The target is Immunity protein 22 from Bacteroidota, or possibly one domain of it.

Target sequence: MRTEISHFWFGKFKSEDEYFDFIGEDENYYSEDDIEGKYLSEFAKSQDRNHLDHDFMESGFEDENILFEDKFEKYSYASEWILTAKEKLIQLNQNIEEINTVVFISKDQIKNPVSINNSNFNLLYIGEIEYEI

Starting minibinder sequence: HRFYIDMPGYIIENEKGTRYRVVRVLFALPYDPDDPEDDDAELQAKVTHRDLTTGNEASKRMPIDDEIPETDEEAEALALEVIADLDFEVIEVQ

Computed backbone of the complex, before any changes:
Amino acid sequence: MRTEISHFWFGKFKSEDEYFDFIGEDENYYSEDDIEGKYLSEFAKSQDRNHLDHDFMESGFEDENILFEDKFEKYSYASEWILTAKEKLIQLNQNIEEINTVVFISKDQIKNPVSINNSNFNLLYIGEIEYEI
Amino acid sequence: HRFYIDMPGYIIENEKGTRYRVVRVLFALPYDPDDPEDDDAELQAKVTHRDLTTGNEASKRMPIDDEIPETDEEAEALALEVIADLDFEVIEVQ
Repeated sequence: MRTEISHFWFGKFKSEDEYFDFIGEDENYYSEDDIEGKYLSEFAKSQDRNHLDHDFMESGFEDENILFEDKFEKYSYASEWILTAKEKLIQLNQNIEEINTVVFISKDQIKNPVSINNSNFNLLYIGEIEYEI
Repeated sequence: HRFYIDMPGYIIENEKGTRYRVVRVLFALPYDPDDPEDDDAELQAKVTHRDLTTGNEASKRMPIDDEIPETDEEAEALALEVIADLDFEVIEVQ
């Protein structure tokens, strides 16, 4: 049996622009201009990382009005983790109908994952999920 | 190192009949920041696609046994194999 373990976040961004501002790569990160304290993204900075393997981070901003299982089915191996993720969110007293964002990335990329909460969005760390691949 | 190919001329369909435009396919070894020495990672292929109904991008990935392609021609051929292995069907090439 082959499995992966990833960290999972779910949340609600107020707008798609705020989602991209947080998750998107900084255009200047790969620039020849050296800017001290560069972070690949605001998300990476929030997780105390200058760099993350964004090529293998999966994330998205989805329509809140779609059923949770349908909303997030398009991501890698979703059939293997989506019910577990839903259960974890329910146990954390989350209103899953309002969730519009997912982020997940291999466990090895972030040592001390944290939730983010501010006036424009929340992104709740729900834990590690191990799933078949 | 990594290789990707833009394939926006391809329209694919999943088992449920949902249609996507392929955006790009990536071939790479995932990076382990705590052990950059490598050799335990499997080569991965990741297909990024845009849902033609909602406009939302997402991706699907799988491990592959092949080597990272070195040309666009090699990458396109391997990408089509990956697309089929992910249970997509190519329904249009523009």

Every structure and binding outcome here is a model's prediction, and none has been measured in an experiment.

The first design makes the edit L26→K in the binder's third strand, where the leucine rests against the target's D55 and F56. It ranks about level with the starting sequence, which remains the baseline. The lysine forms a salt bridge with D55 but gives up F56, and the binder's Y31 loses its backbone hydrogen bonds to the target. The new charge pair may simply offset those losses.

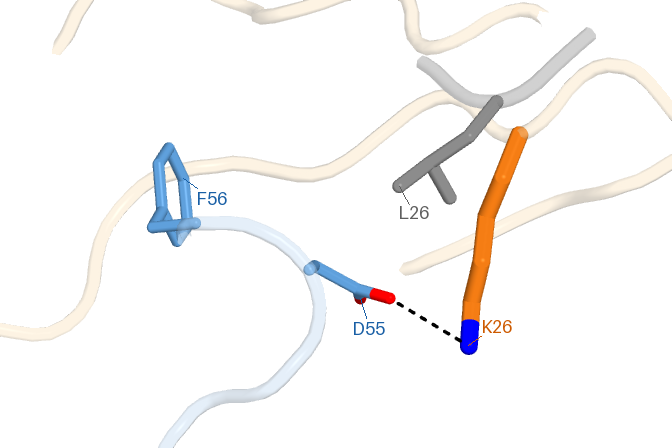
The L26→K edit, with the old side chain in gray, the new one in orange and the target's D55 and F56 in blue. Throughout, dashed lines are the polar contacts of just the one model drawn; a bond that most other predictions lack is treated as absent in the text.

L26→I replaces the same leucine, next to the target's D55 and F56, with an isomer that branches closer to the backbone. This design is a better predicted binder and becomes the baseline. I26 touches only D55, while elsewhere the binder's S59 gains a hydrogen bond to the target's E58. Isoleucine generally suits strands, so the benefit may come from a steadier backbone.

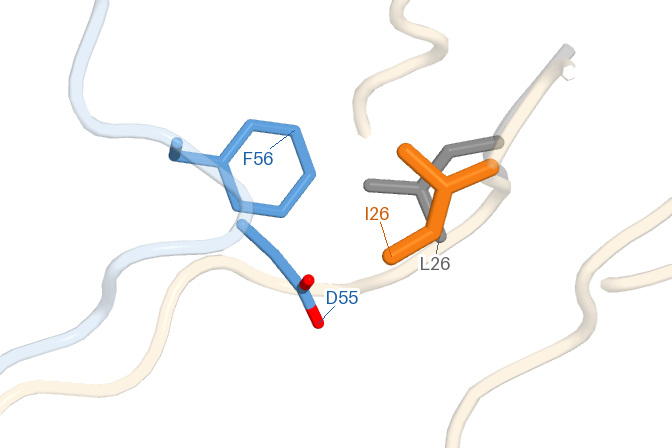
The L26→I edit beside the target's D55 and F56.

Further along that strand, A28→P changes an alanine that lies against the target's F56. The calculation strongly disfavors it, and the alanine stays. The model cannot place this binder with confidence, so there are no new contacts to read. Proline lacks a backbone amide hydrogen and restricts the chain's shape, which could distort the strand where it meets F56.

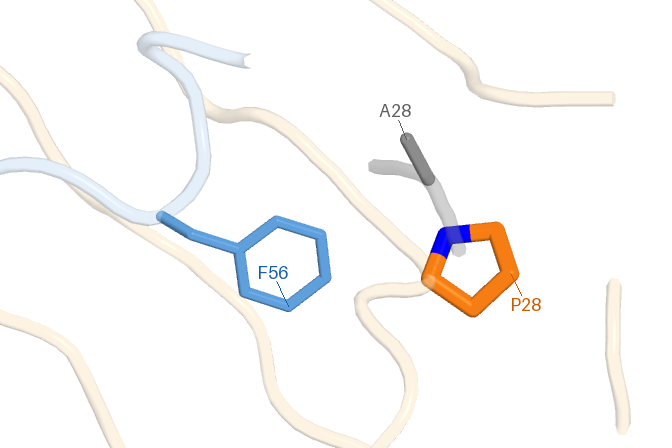
The A28→P edit beside the target's F56.

The binder's R2, a loop residue, forms salt bridges with the target's D53 and D55 and leans on its F56. With R2→M, the design is predicted to bind far worse than the baseline, and no reliable complex emerges. Methionine is long and flexible but uncharged, which suggests that this acidic target loop needs a positive partner.

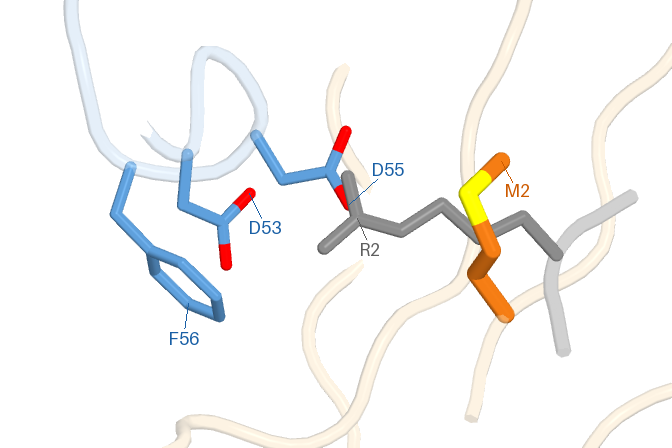
The binder's R2→M edit with the target's D53, D55 and F56.

S59→I, in the binder's fifth strand, replaces the serine that hydrogen bonds to the target's E58. It ranks far worse and is dropped. The binding arrangement becomes too uncertain to interpret, but a plausible cause is that a bulky, nonpolar side chain fits poorly where a small hydroxyl sat beside a carboxylate.

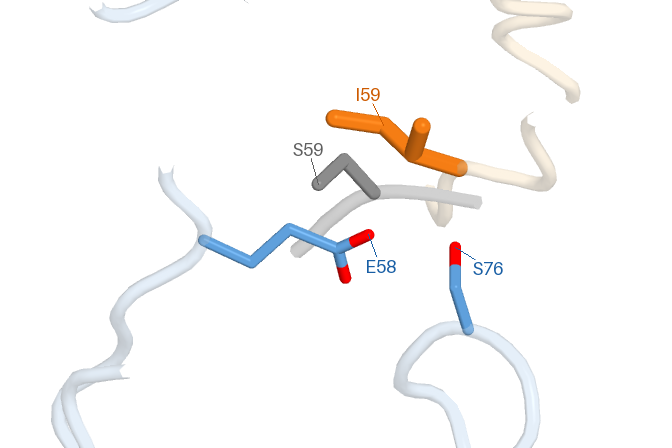
The S59→I edit near the target's E58 and S76.

In the fourth strand, the binder's Q44 is another residue in contact with the target's F56. Q44→L is predicted to be very harmful, leaving the model without a dependable placement for the binder. Leucine might seem a natural neighbor for an aromatic ring, but glutamine's reach or polar tip may matter here. The baseline keeps Q44.

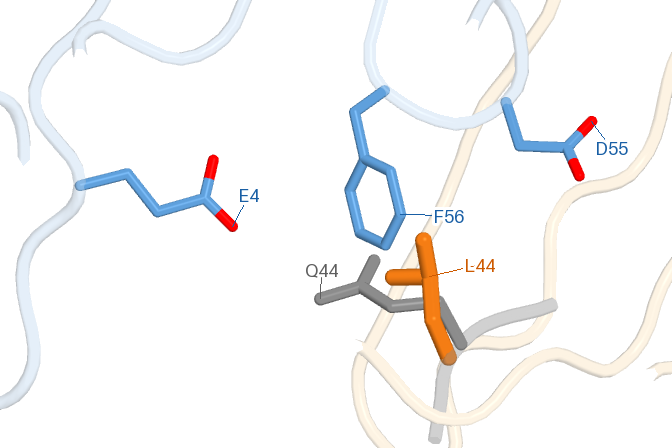
The Q44→L edit among the target's E4, D55 and F56.

R2→F puts an aromatic ring in place of the binder arginine that pairs with the target's D53 and D55 and touches F56. The result is a much poorer predicted binder, with no trustworthy structure of the complex, and R2 stays. Neither a ring nor methionine's flexible chain substitutes for arginine, so the lost charge is the likeliest shared cause.

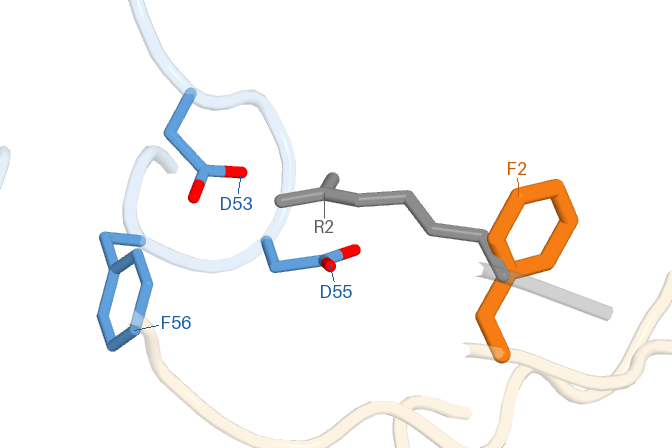
The binder's R2→F edit with the target's D53, D55 and F56.

The target has an R2 of its own, which forms a salt bridge with E42 in a binder loop. E42→R reverses the binder's charge there. The calculation disfavors this design, so the glutamate is retained. R42 still touches the target's arginine, but an attractive pair has become neighboring positive charges, and their repulsion probably accounts for the decline.

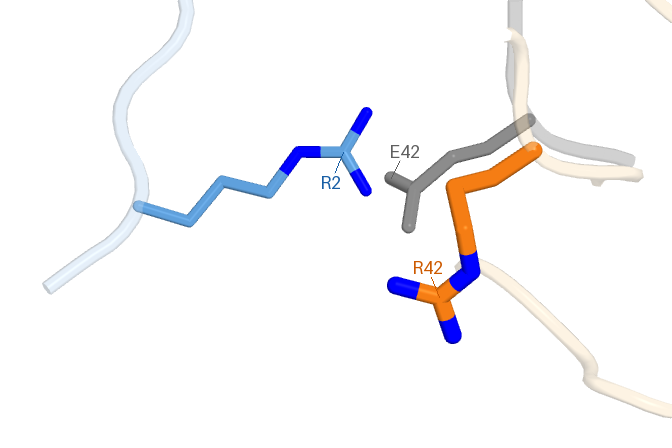
The E42→R edit beside the target's R2.

N56→S shortens a residue in the binder's fifth strand that, in the baseline, hydrogen bonds to the backbone of the target's F61. The design ranks far better and becomes the baseline, carrying I26 with it. S56 hydrogen bonds to the target's E62 and K74. Asparagine also reaches E62 in some designs, including the starting one, so the advantage may lie in a compact hydroxyl that can engage K74 as well.

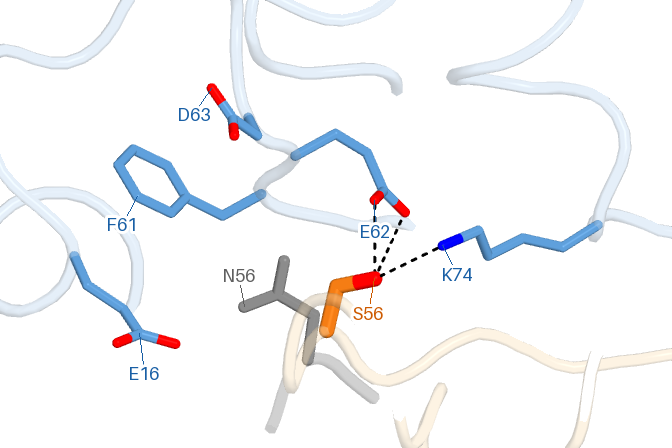
The N56→S edit with the target's E16, F61, E62, D63 and K74.

Y31→M alters a binder loop residue that makes backbone hydrogen bonds with the target's D53 and Q109. The edit is predicted to be harmless but brings no gain, and it is not kept. M31 makes the same bonds, which makes sense for interactions that do not need the tyrosine ring.

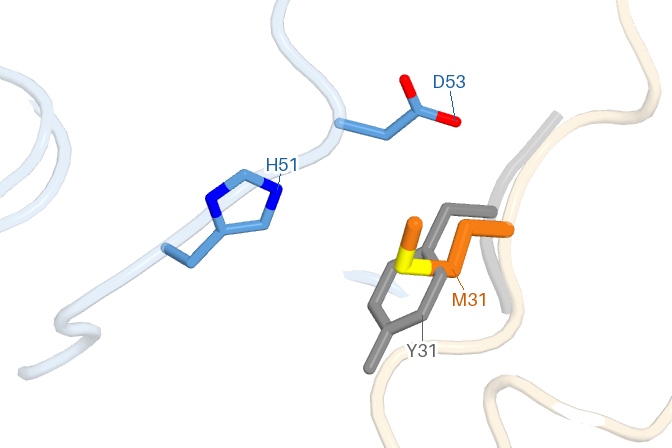
The Y31→M edit near the target's H51 and D53.

In the same binder loop, D34 only grazes the target's D108 and K111. Reversing its charge with D34→K leaves the ranking essentially unchanged, and the baseline stands. The lysine just brushes D108, probably too loosely for the opposite charges to count for much.

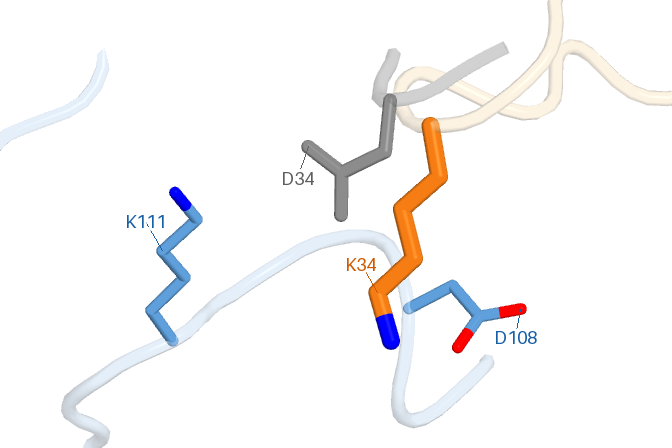
The D34→K edit with the target's D108 and K111.

D34→E instead keeps the negative charge and lengthens the side chain at that glancing contact with the target's D108 and K111. The calculation has no real preference, so D34 remains. E34 also makes only faint contact with D108. With either charge tolerated, this position seems to contribute little.

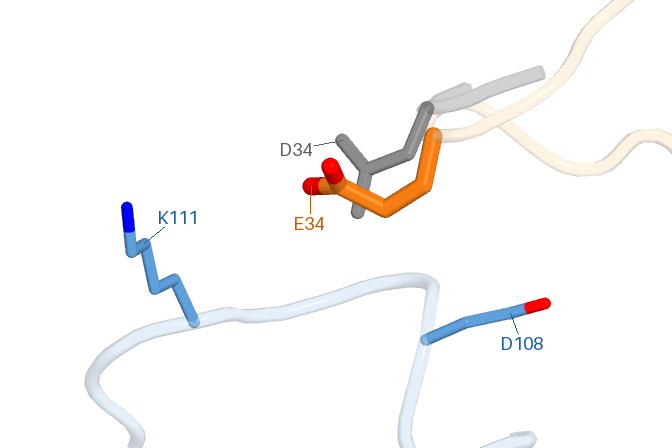
The D34→E edit with the target's D108 and K111.

L29→R places a charged side chain at a binder loop position where leucine hardly reaches the target's F56. The edit is predicted to be helpful and joins I26 and S56 in the baseline. R29 is just as marginal a neighbor of F56, and the binder's S59 loses its hydrogen bond to the target's E58, so the contacts do not explain the gain. One possibility is that extra positive charge suits the acidic target at longer range.

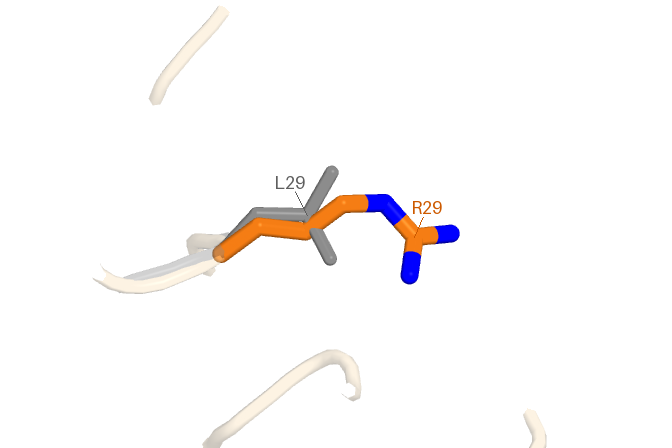
The L29→R edit, with no target residue close enough to be drawn.

The binder's R61, in the fifth strand, forms salt bridges with the target's E4 and E58 and backbone hydrogen bonds with its S76 and Y77. After R61→K, the design is predicted to bind about as well as the baseline, which keeps its arginine. Lysine preserves the E4 bridge and the backbone bonds and touches the target's F56. It lets go of E58, but the binder's S59 hydrogen bonds to that residue again, which may compensate.

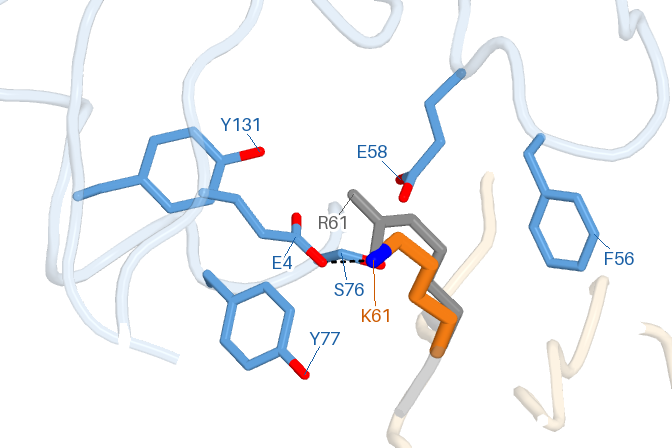
The R61→K edit among the target's E4, F56, E58, S76, Y77 and Y131.

A28→L enlarges the binder's small side chain against the target's F56. This design is a far poorer predicted binder and is set aside. Leucine reaches both D55 and F56 on the target, but the binder's Y31 loses its contact with the target's H51 and its backbone bond to D53. The binder's Y20 also leaves the target's K74. The extra bulk appears to shift how the proteins sit together.

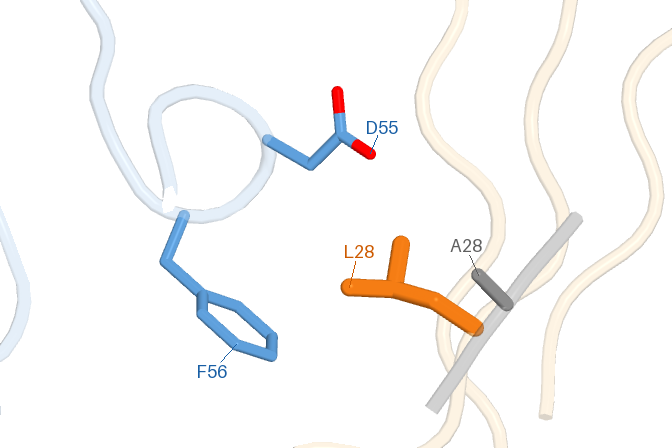
The A28→L edit beside the target's D55 and F56.

A28→I swaps the same alanine, facing the target's F56, for a residue well suited to strands. It ranks far worse than the baseline. I28 still touches F56, but the binder's P30 no longer does, and the binder's Y20 and Y31 again part from the target's K74 and H51. Together with the proline and leucine results, this suggests that there is room here for only a small side chain.

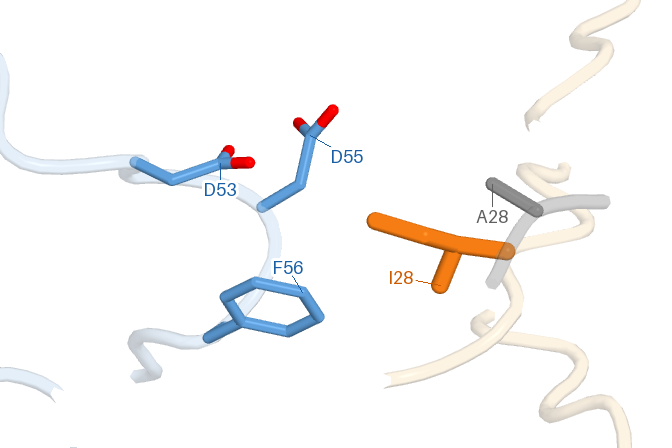
The A28→I edit with the target's D53, D55 and F56.

P63→Y changes a proline in the binder's fifth strand that only skims the target's R2 and Y77. Predicted binding is about the same, and the edit is not adopted. The tyrosine hydrogen bonds to the target's E4 and lies against E4 and I133, while the binder's R61 loses its backbone bond to the target's Y77. The gains and the loss may roughly cancel.

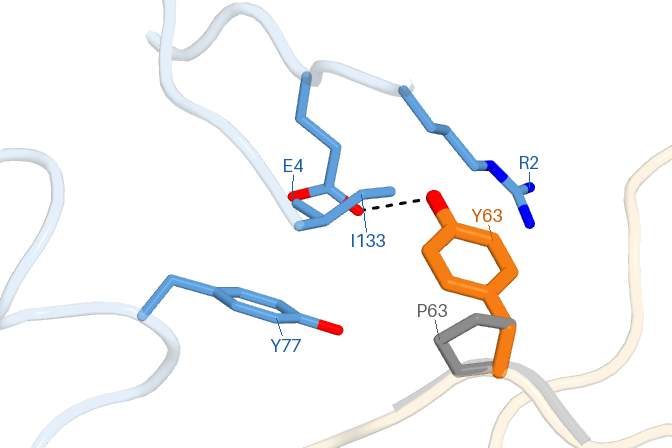
The P63→Y edit with the target's R2, E4, Y77 and I133.

The best design overall combines L26→I, N56→S and L29→R. It ranks far better than the starting sequence, and its interface is predicted with confidence.

Final minibinder sequence: HRFYIDMPGYIIENEKGTRYRVVRVIFARPYDPDDPEDDDAELQAKVTHRDLTTGSEASKRMPIDDEIPETDEEAEALALEVIADLDFEVIEVQ

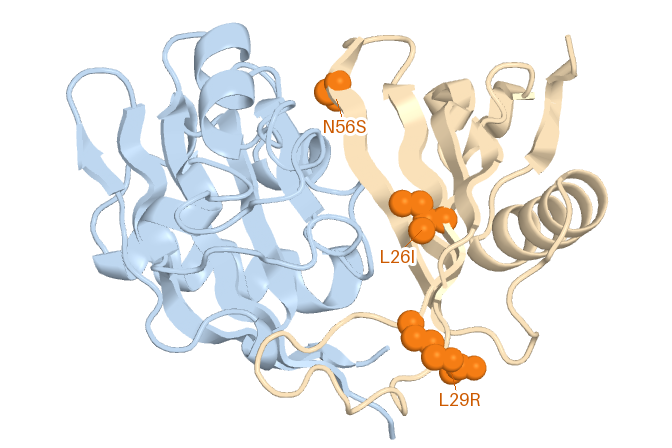
The whole final complex, with the target in pale blue, the binder in pale orange and the side chains that differ from the start as orange spheres.

The predictions favor a binder that fits closely around the target loop carrying D53, D55 and F56. On the binder, that means arginine at position 2 to meet the acids, with a small alanine at 28 and glutamine at 44 against the ring. Nearby, isoleucine at 26 and arginine at 29 are each preferred to leucine, for less certain reasons. Along the binder's fifth strand, the calculation favors serine at 56 to engage the target's E62 and K74, and serine at 59 beside its E58. Either arginine or lysine serves at binder position 61, opposite the target's E4.

The edits to avoid, by these predictions, are hydrophobic replacements at binder positions 2, 44 and 59, proline or added bulk at 28, and a positive charge at 42, where glutamate complements the target's R2. Binder positions 31, 34 and 63 tolerate the replacements tried but gain nothing from them.